# Side-chain swaps in an antibody against a thiamine-binding protein domain-containing protein

Target, a thiamine-binding protein domain-containing protein (possibly one domain of it): MPSFRATIQITGLRPGHAPEEVMDMAVAAVGASHVVEANQLDIVAGIPRITVRFMVVASEYDAENQFARNAAVSMAHGVNMVATTGALRTFRRSAGKWLTV

Starting antibody Fv, numbered sequentially along each chain: VH: EVKLVESGPELKKPGETVKISCKASGFDITDHAINWVKQAPGKGLKWMGWIVDSKSKTTYADDFKGRFAFSLETSASTAYLQINNLKNEDTATYFCARDKNDFGAMDYWGQGTTLTVSS VL: DIVMTQAPATLSVTPGDRVSLSCRASQSVYSFLYWYQQKSHESPRLLLKYGSQRLSGIPSRFSGSGSGSDFTLTINSVEPEDVGMYYCQNGFSTPFTFGGGTKLEIK

Co-folded model of the target and the binder:
Amino acid sequence: MPSFRATIQITGLRPGHAPEEVMDMAVAAVGASHVVEANQLDIVAGIPRITVRFMVVASEYDAENQFARNAAVSMAHGVNMVATTGALRTFRRSAGKWLTV
Amino acid sequence: EVKLVESGPELKKPGETVKISCKASGFDITDHAINWVKQAPGKGLKWMGWIVDSKSKTTYADDFKGRFAFSLETSASTAYLQINNLKNEDTATYFCARDKNDFGAMDYWGQGTTLTVSS
Amino acid sequence: DIVMTQAPATLSVTPGDRVSLSCRASQSVYSFLYWYQQKSHESPRLLLKYGSQRLSGIPSRFSGSGSGSDFTLTINSVEPEDVGMYYCQNGFSTPFTFGGGTKLEIK
Repeated sequence: MPSFRATIQITGLRPGHAPEEVMDMAVAAVGASHVVEANQLDIVAGIPRITVRFMVVASEYDAENQFARNAAVSMAHGVNMVATTGALRTFRRSAGKWLTV
Repeated sequence: EVKLVESGPELKKPGETVKISCKASGFDITDHAINWVKQAPGKGLKWMGWIVDSKSKTTYADDFKGRFAFSLETSASTAYLQINNLKNEDTATYFCARDKNDFGAMDYWGQGTTLTVSS
Repeated sequence: DIVMTQAPATLSVTPGDRVSLSCRASQSVYSFLYWYQQKSHESPRLLLKYGSQRLSGIPSRFSGSGSGSDFTLTINSVEPEDVGMYYCQNGFSTPFTFGGGTKLEIK
């Protein structure tokens, strides 16, 4: 099964929410359709960023990439319930590297 | 200019009730969580909880469930802390603090309200 | 609840000294760790967010490092005005617990 990462910048919390809730929403949104392998929350250039690593069921290359992009969009929707967001990116694991898709 | 101004010092006896106010200016109180923090004499800071104007949603740390109540009067831009059935261990300075919308850091604090509870 | 442990309890230093204050969390707070300064008879003041990012107006002698569960506040050259209490705080999940504090004093 090919492996992907979805990353999203978090620009603020809606009042009454904590960073833990944002991570939980992100993981749950991707996990509804795909196997989540790992997650991370870090500060990149002064901006918090969530990364969710997940697997997509093997099929055609372009179809796999589209499932991953759809999972990233679902992650963004879930996160937006508790936070405001910035850049959303999706990467495919290929030959030991992460390629933008 | 963002400011939080708390009510003046209180001297109380065990069993009484106190209500401490925290008036906000320079920002819309409905866009932030208002935190309450206790500091007993000579002791460190203890997070009590927060209140959000979204239907007055409150969260209390476990040690402050029961006798402690947060409220908001949005028309007056004022947060309140009420402590019922006062005990000697409630003797402390109580701070209100605004969270920062970038992940809950408390960037502005009131000057603190000193409460003395003695028999 | 995440327990925040600060060490040492007290630092007695000479102006100009480089000092380091330790903060450990009982579980990962990732980078969501905040540092506050409280001078005698004053309200706390936010110094650093995300473990290392200085707020506007904070002198450059204050710096922070660490992530996960181990954090350090460093004051490169202590000034007499730096006397006070220093607290770390979990900012990842409620309750947003504080450490016990480190007192900085001048010999």

Every structure here, and every verdict on whether binding rises, falls or holds, is computed rather than measured.

## Heavy and light loops around target Pro19

What does heavy Val52Ala + Asn101Ser + Phe103His do to the starting design? Heavy Val52 rests on target Pro15 and Gly16, heavy Asn101 shares a backbone hydrogen bond with target Leu13, and heavy Phe103 sits among target Ile10, Leu13, Pro19 and Pro48.

Result: Computed binding drops sharply, so the starting design remains the template, the best so far and the base for further swaps. No reliable pose emerges, though lost nonpolar contact is a plausible cause.

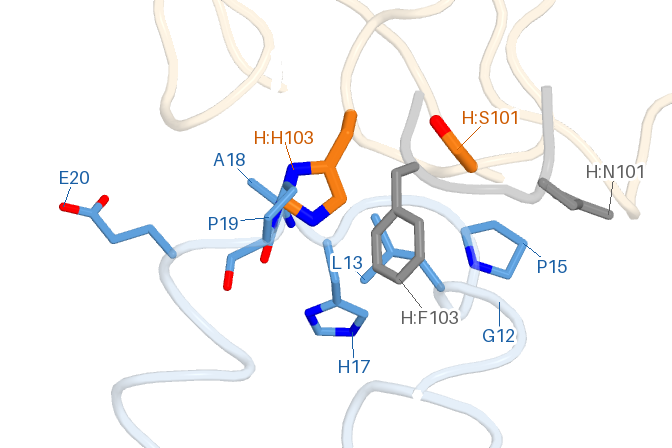
Heavy Phe103His + Asn101Ser overlaid on the template's pose near target Leu13 and Pro19, with old side chains gray, new ones orange and target residues blue. The close-ups each come from a single predicted structure, whose polar contacts are dashed; the text follows the consensus of the predictions, so the two can differ.

How does heavy Trp50Tyr + light Tyr30Ile + light Ser93Ala fare? Heavy Trp50 covers target Gly16 and His17, light Tyr30 meets target Met23 and Leu41, and light Ser93 touches target Glu20.

Result: The modelled interaction gets much weaker, and the template stays. The antibody's placement is uncertain. Shrinking two aromatic side chains may remove useful surface.

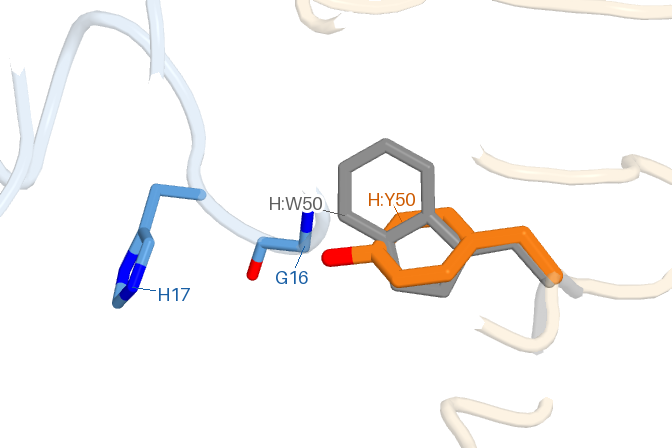
Heavy Trp50Tyr overlaid beside target Gly16 and His17.

What about heavy Phe103Ser alone? This CDR-H3 ring lies against target Ile10, Leu13, Pro19 and Pro48.

Result: Computed binding falls steeply, and the swap is dropped. There is no dependable pose, but a small, polar serine probably cannot cover this hydrophobic patch.

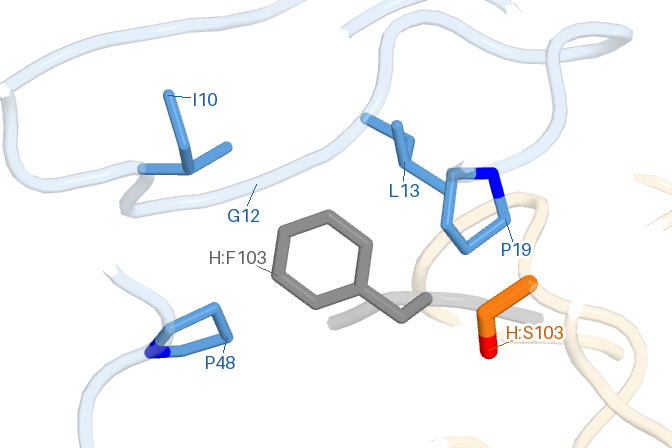
Heavy Phe103Ser overlaid near target Ile10, Leu13, Pro19 and Pro48.

What follows from heavy Phe103Leu + light Phe32Tyr + light Tyr50Trp? All three original rings touch target Pro48. Light Phe32 also meets target Pro19 and Leu41, and light Tyr50 meets target Ile43.

Result: A far weaker modelled interaction leaves the template in place. No clear pose forms. Leucine may fill too little space, or the enlarged light-chain rings may crowd their neighbours.

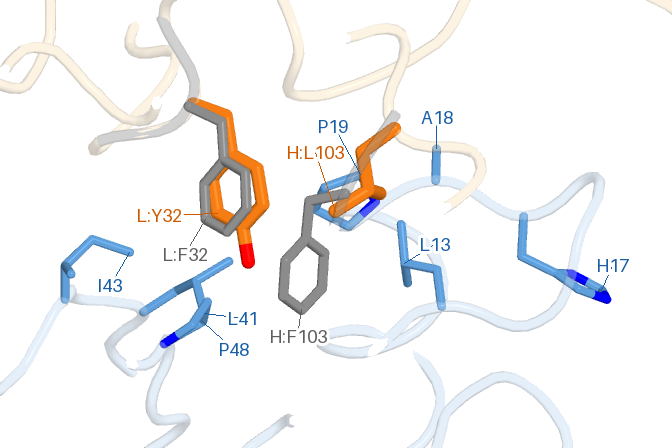
Heavy Phe103Leu + light Phe32Tyr overlaid near target Pro19, Leu41 and Pro48.

And heavy Trp50Gln + Phe103Ile? These replace the rings on target Gly16 and His17 and on the patch around target Leu13, respectively.

Result: Computed binding goes far down, and neither swap is kept. With no trustworthy pose, one can only suspect that the broad aromatic faces are missed.

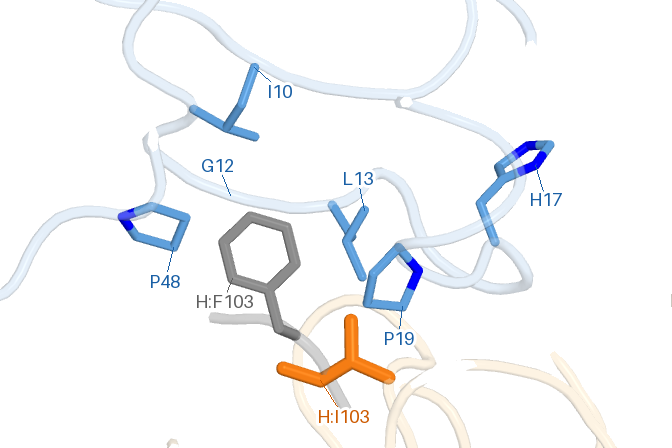
Heavy Phe103Ile overlaid near target Ile10, Leu13 and Pro48.

## Light-chain rings near target Glu20 and Leu41

What does light Tyr30Leu do? The CDR-L1 tyrosine lies across target Met23 and Leu41.

Result: The modelled interaction weakens, so tyrosine stays. Leucine loses target Met23 and only grazes Leu41, while light Phe32 loses target Pro48. Hydrophobicity without the ring's reach appears insufficient.

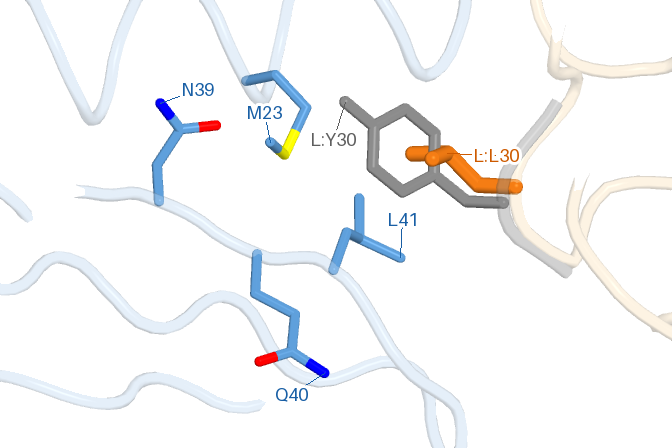
Light Tyr30Leu beside target Met23 and Leu41.

How does heavy Asn101Ile + light Phe92Asn fare? The original residues make backbone-to-backbone hydrogen bonds with target Leu13 and Glu20, respectively, and light Phe92 also presses on target Pro19 and Glu20.

Result: Computed binding is much lower, and the template stands. The pose is unresolved. Backbone bonds need no particular side chain, but these swaps might distort the loops that present them, besides removing a ring.

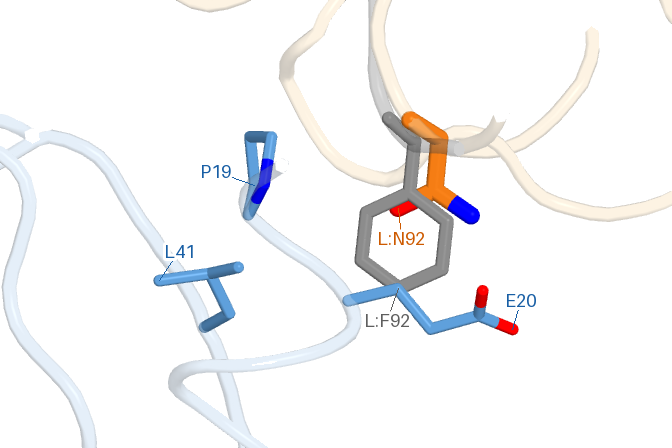
Light Phe92Asn overlaid near target Pro19 and Glu20.

What comes of heavy Val52Ile + light Phe32Tyr? The valine touches target Pro15 and Gly16, and the phenylalanine touches target Pro19, Leu41 and Pro48.

Result: The modelled interaction weakens greatly, and both swaps are discarded. No convincing pose remains. Each swap adds just one non-hydrogen atom, so space may be tight at either site, or the new hydroxyl may be costly to bury.

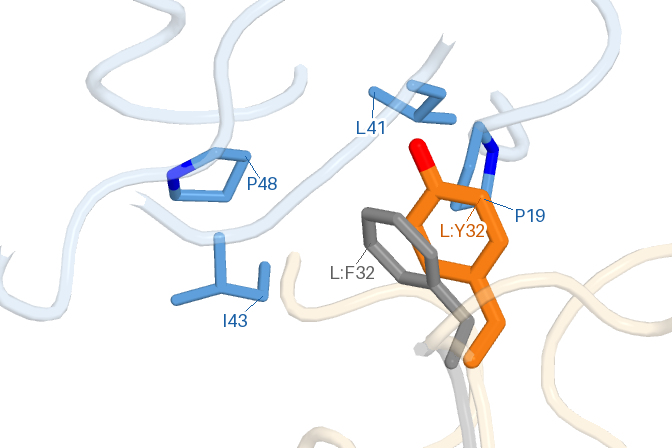
Light Phe32Tyr overlaid near target Pro19, Leu41 and Pro48.

What about heavy Asp102Asn + light Phe92Trp? The CDR-H3 aspartate has no lasting target contact, while the CDR-L3 phenylalanine rests on target Pro19 and Glu20.

Result: Computed binding goes up, and this design becomes the template. Light Trp92 keeps those contacts and the backbone bond and also reaches target Met23, while heavy Phe103 picks up target Thr11. The larger ring may help, but so may the loss of charge at heavy Asn102, which still has no steady partner on the target.

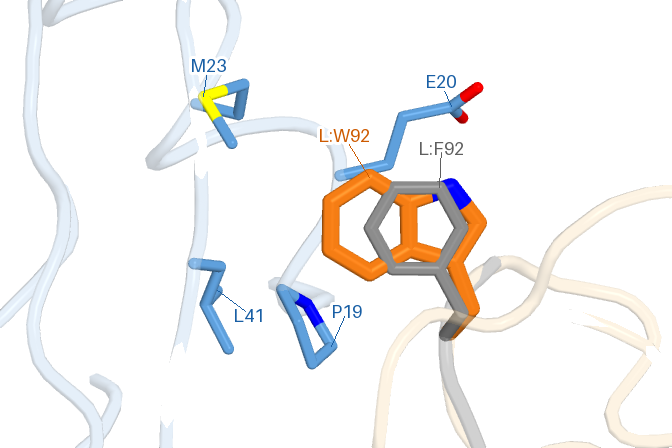
Light Phe92Trp beside target Pro19, Glu20 and Met23.

What does light Phe32Ile do? This CDR-L1 ring spans target Pro19, Leu41 and Pro48.

Result: The modelled interaction gets stronger, and the swap joins the template. Isoleucine touches only target Leu41, which light Trp92 now reaches too, and heavy Phe103 loses target Thr11. A compact nonpolar side chain may let its neighbours settle better, which would also fit the losses in both designs carrying light Tyr32.

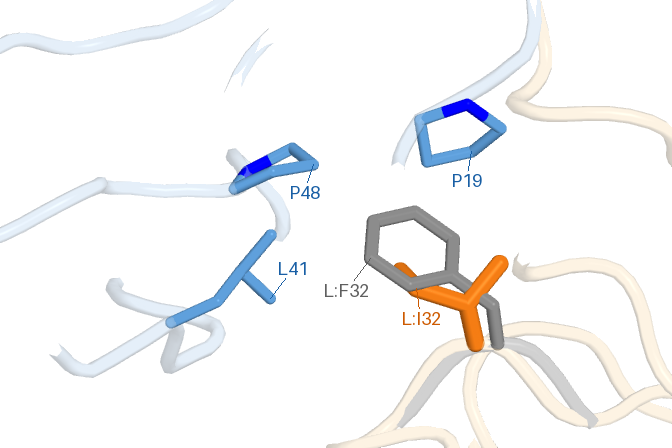
Light Phe32Ile beside target Pro19, Leu41 and Pro48.

## The rim and the target's Pro15 loop

How does heavy Lys57Thr + light Tyr30Glu fare? In the current template, the lysine hydrogen-bonds to target His17. The tyrosine lies on target Met23 and Leu41 and hydrogen-bonds to target Asn39.

Result: Computed binding plunges, leaving the template unchanged. The new contacts are uncertain. Lost hydrogen bonds or a charge beside nonpolar residues could be responsible.

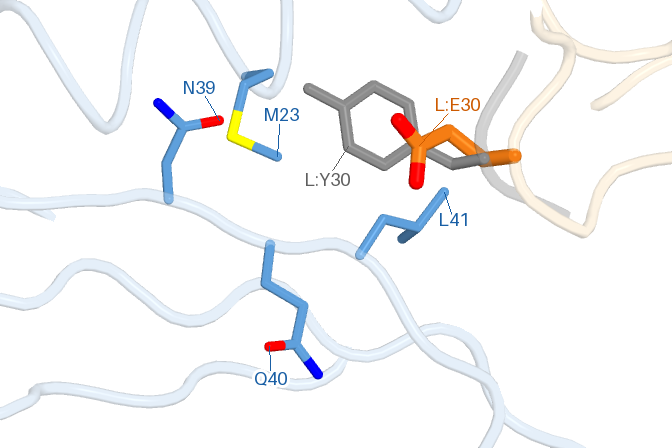
Light Tyr30Glu near target Met23, Asn39 and Leu41.

What follows from light Tyr50His + Gln53Met in CDR-L2? The tyrosine leans on target Ile43 and Pro48, and the glutamine brushes target Ile43 and Gly46.

Result: The modelled interaction becomes far weaker, and the pair is set aside. No pose can be trusted, but the smaller, more polar histidine may suit this hydrophobic surface poorly.

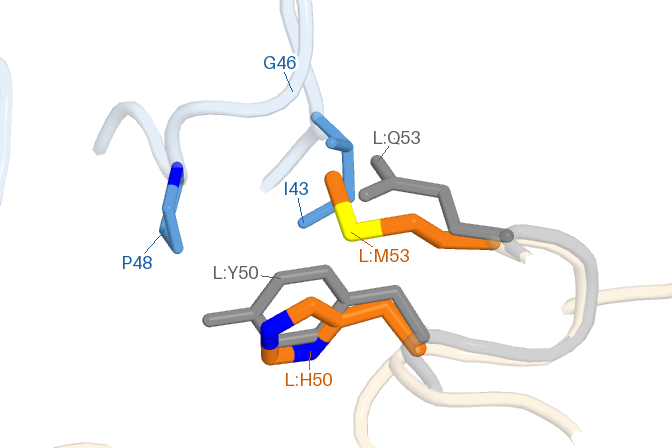
Light Tyr50His + Gln53Met overlaid near target Ile43, Gly46 and Pro48.

And heavy Asp31Glu? This CDR-H1 aspartate just skims target Pro15.

Result: Computed binding holds about steady, and the template is retained. Glutamate makes the same faint contact, so a longer side chain with the same charge seems to matter little.

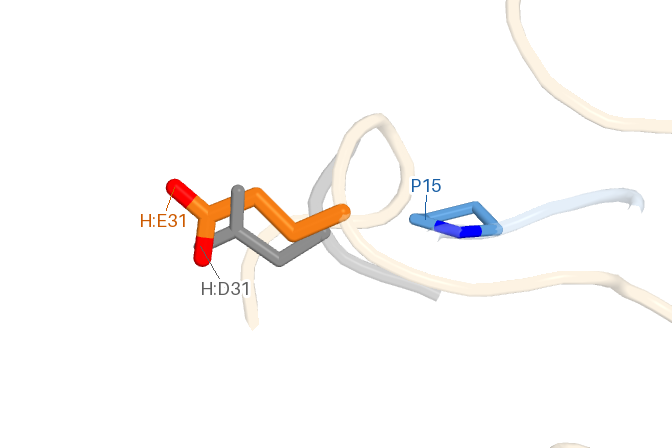
Heavy Asp31Glu beside target Pro15.

What does heavy Lys100Trp do? This CDR-H3 lysine makes no consistent contact with the target.

Result: There is a large fall in computed binding, so lysine stays. Tryptophan finds no steady contact either, and light Tyr30 loses target Met23. The contacts do not explain so large an effect, although a change in loop shape might.

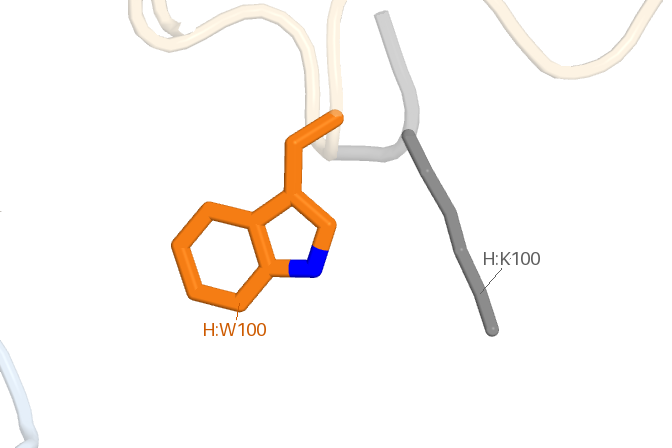
Heavy Lys100Trp, with no target residue near enough to draw.

What comes of light Tyr30Gln + Gly91Ser + Ser93Ala? The tyrosine engages target Met23, Asn39 and Leu41, the glycine grazes target Pro19, and the serine touches target Glu20.

Result: The modelled interaction gets weaker, and none of the swaps is kept. Light Ser91 and Ala93 preserve the old contacts, but light Gln30 merely brushes target Leu41, which light Trp92 no longer touches. The missing tyrosine is the likeliest cause, given the earlier leucine swap, though it is not isolated here.

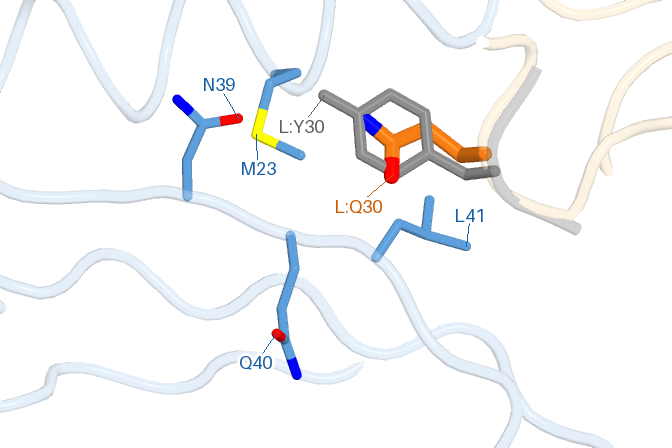
Light Tyr30Gln near target Met23, Asn39 and Leu41.

How does heavy Asp31Glu + heavy Ala33Asn + light Phe96Trp fare? Both heavy residues lightly touch target Pro15, and the CDR-L3 phenylalanine sits on target Ala18.

Result: Computed binding rises, and all three swaps enter the template. Heavy Asn33 hydrogen-bonds to the backbone of target Gly16, while heavy Glu31 and light Trp96 keep the old contacts. Heavy Trp50 loses target His17, and heavy Val52 loses target Gly16. Since heavy Asp31Glu alone changes little, the new bond or the larger ring probably accounts for the gain.

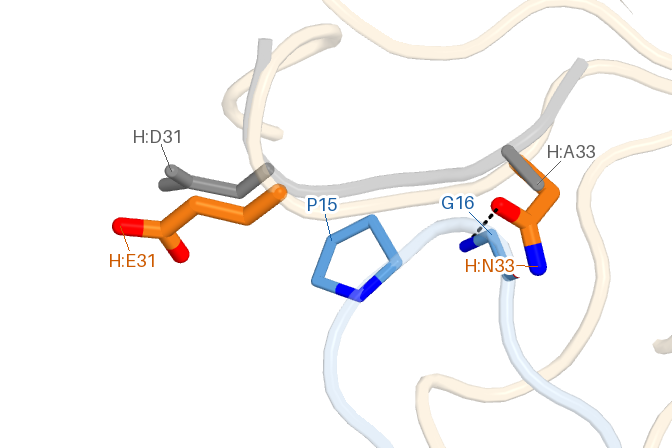
Heavy Ala33Asn + Asp31Glu beside target Pro15 and Gly16.

## The whole interface

The best design carries heavy Asp31Glu + Ala33Asn + Asp102Asn and light Phe32Ile + Phe92Trp + Phe96Trp. Its modelled interaction is far stronger than the starting design's, and its interface is predicted with confidence.

Its sequence: VH: EVKLVESGPELKKPGETVKISCKASGFDITEHNINWVKQAPGKGLKWMGWIVDSKSKTTYADDFKGRFAFSLETSASTAYLQINNLKNEDTATYFCARDKNNFGAMDYWGQGTTLTVSS VL: DIVMTQAPATLSVTPGDRVSLSCRASQSVYSILYWYQQKSHESPRLLLKYGSQRLSGIPSRFSGSGSGSDFTLTINSVEPEDVGMYYCQNGWSTPWTFGGGTKLEIK

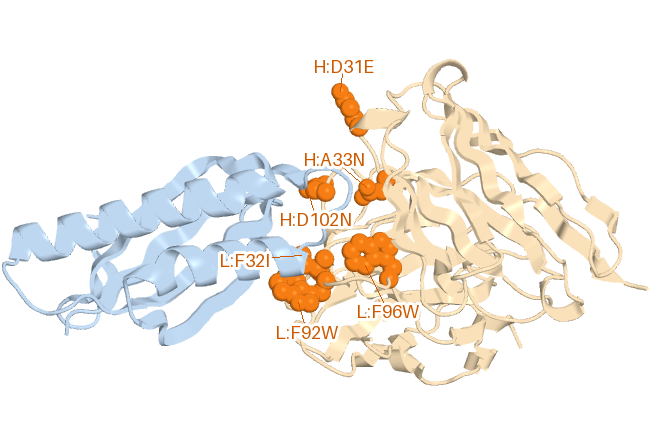
The whole final complex, with the target pale blue, the antibody pale orange and side chains that differ from the start as orange spheres.

The predictions favor aromatic cover for the target's hydrophobic surface. Single swaps support heavy Phe103 on target Ile10, Leu13, Pro19 and Pro48, and light Tyr30 on target Met23 and Leu41, where it also hydrogen-bonds to target Asn39. At light position 32, however, they favor a compact isoleucine against target Leu41.

Combined swaps give less certain support to light Trp92 on target Pro19, Glu20 and Met23, light Tyr50 on target Ile43 and Pro48, and light Trp96 on target Ala18. The same holds for heavy Trp50 on target Gly16 and heavy Val52 on target Pro15. Hydrogen bonds to the target's backbone complete the modelled interface, from heavy Asn33 to Gly16, heavy Asn101 to Leu13 and light Trp92 to Glu20.

The predictions argue against shrinking heavy Phe103 or light Tyr30 and, more tentatively, against tyrosine at light position 32. They also disfavor tryptophan in place of heavy Lys100, even though that position has no steady contact with the target.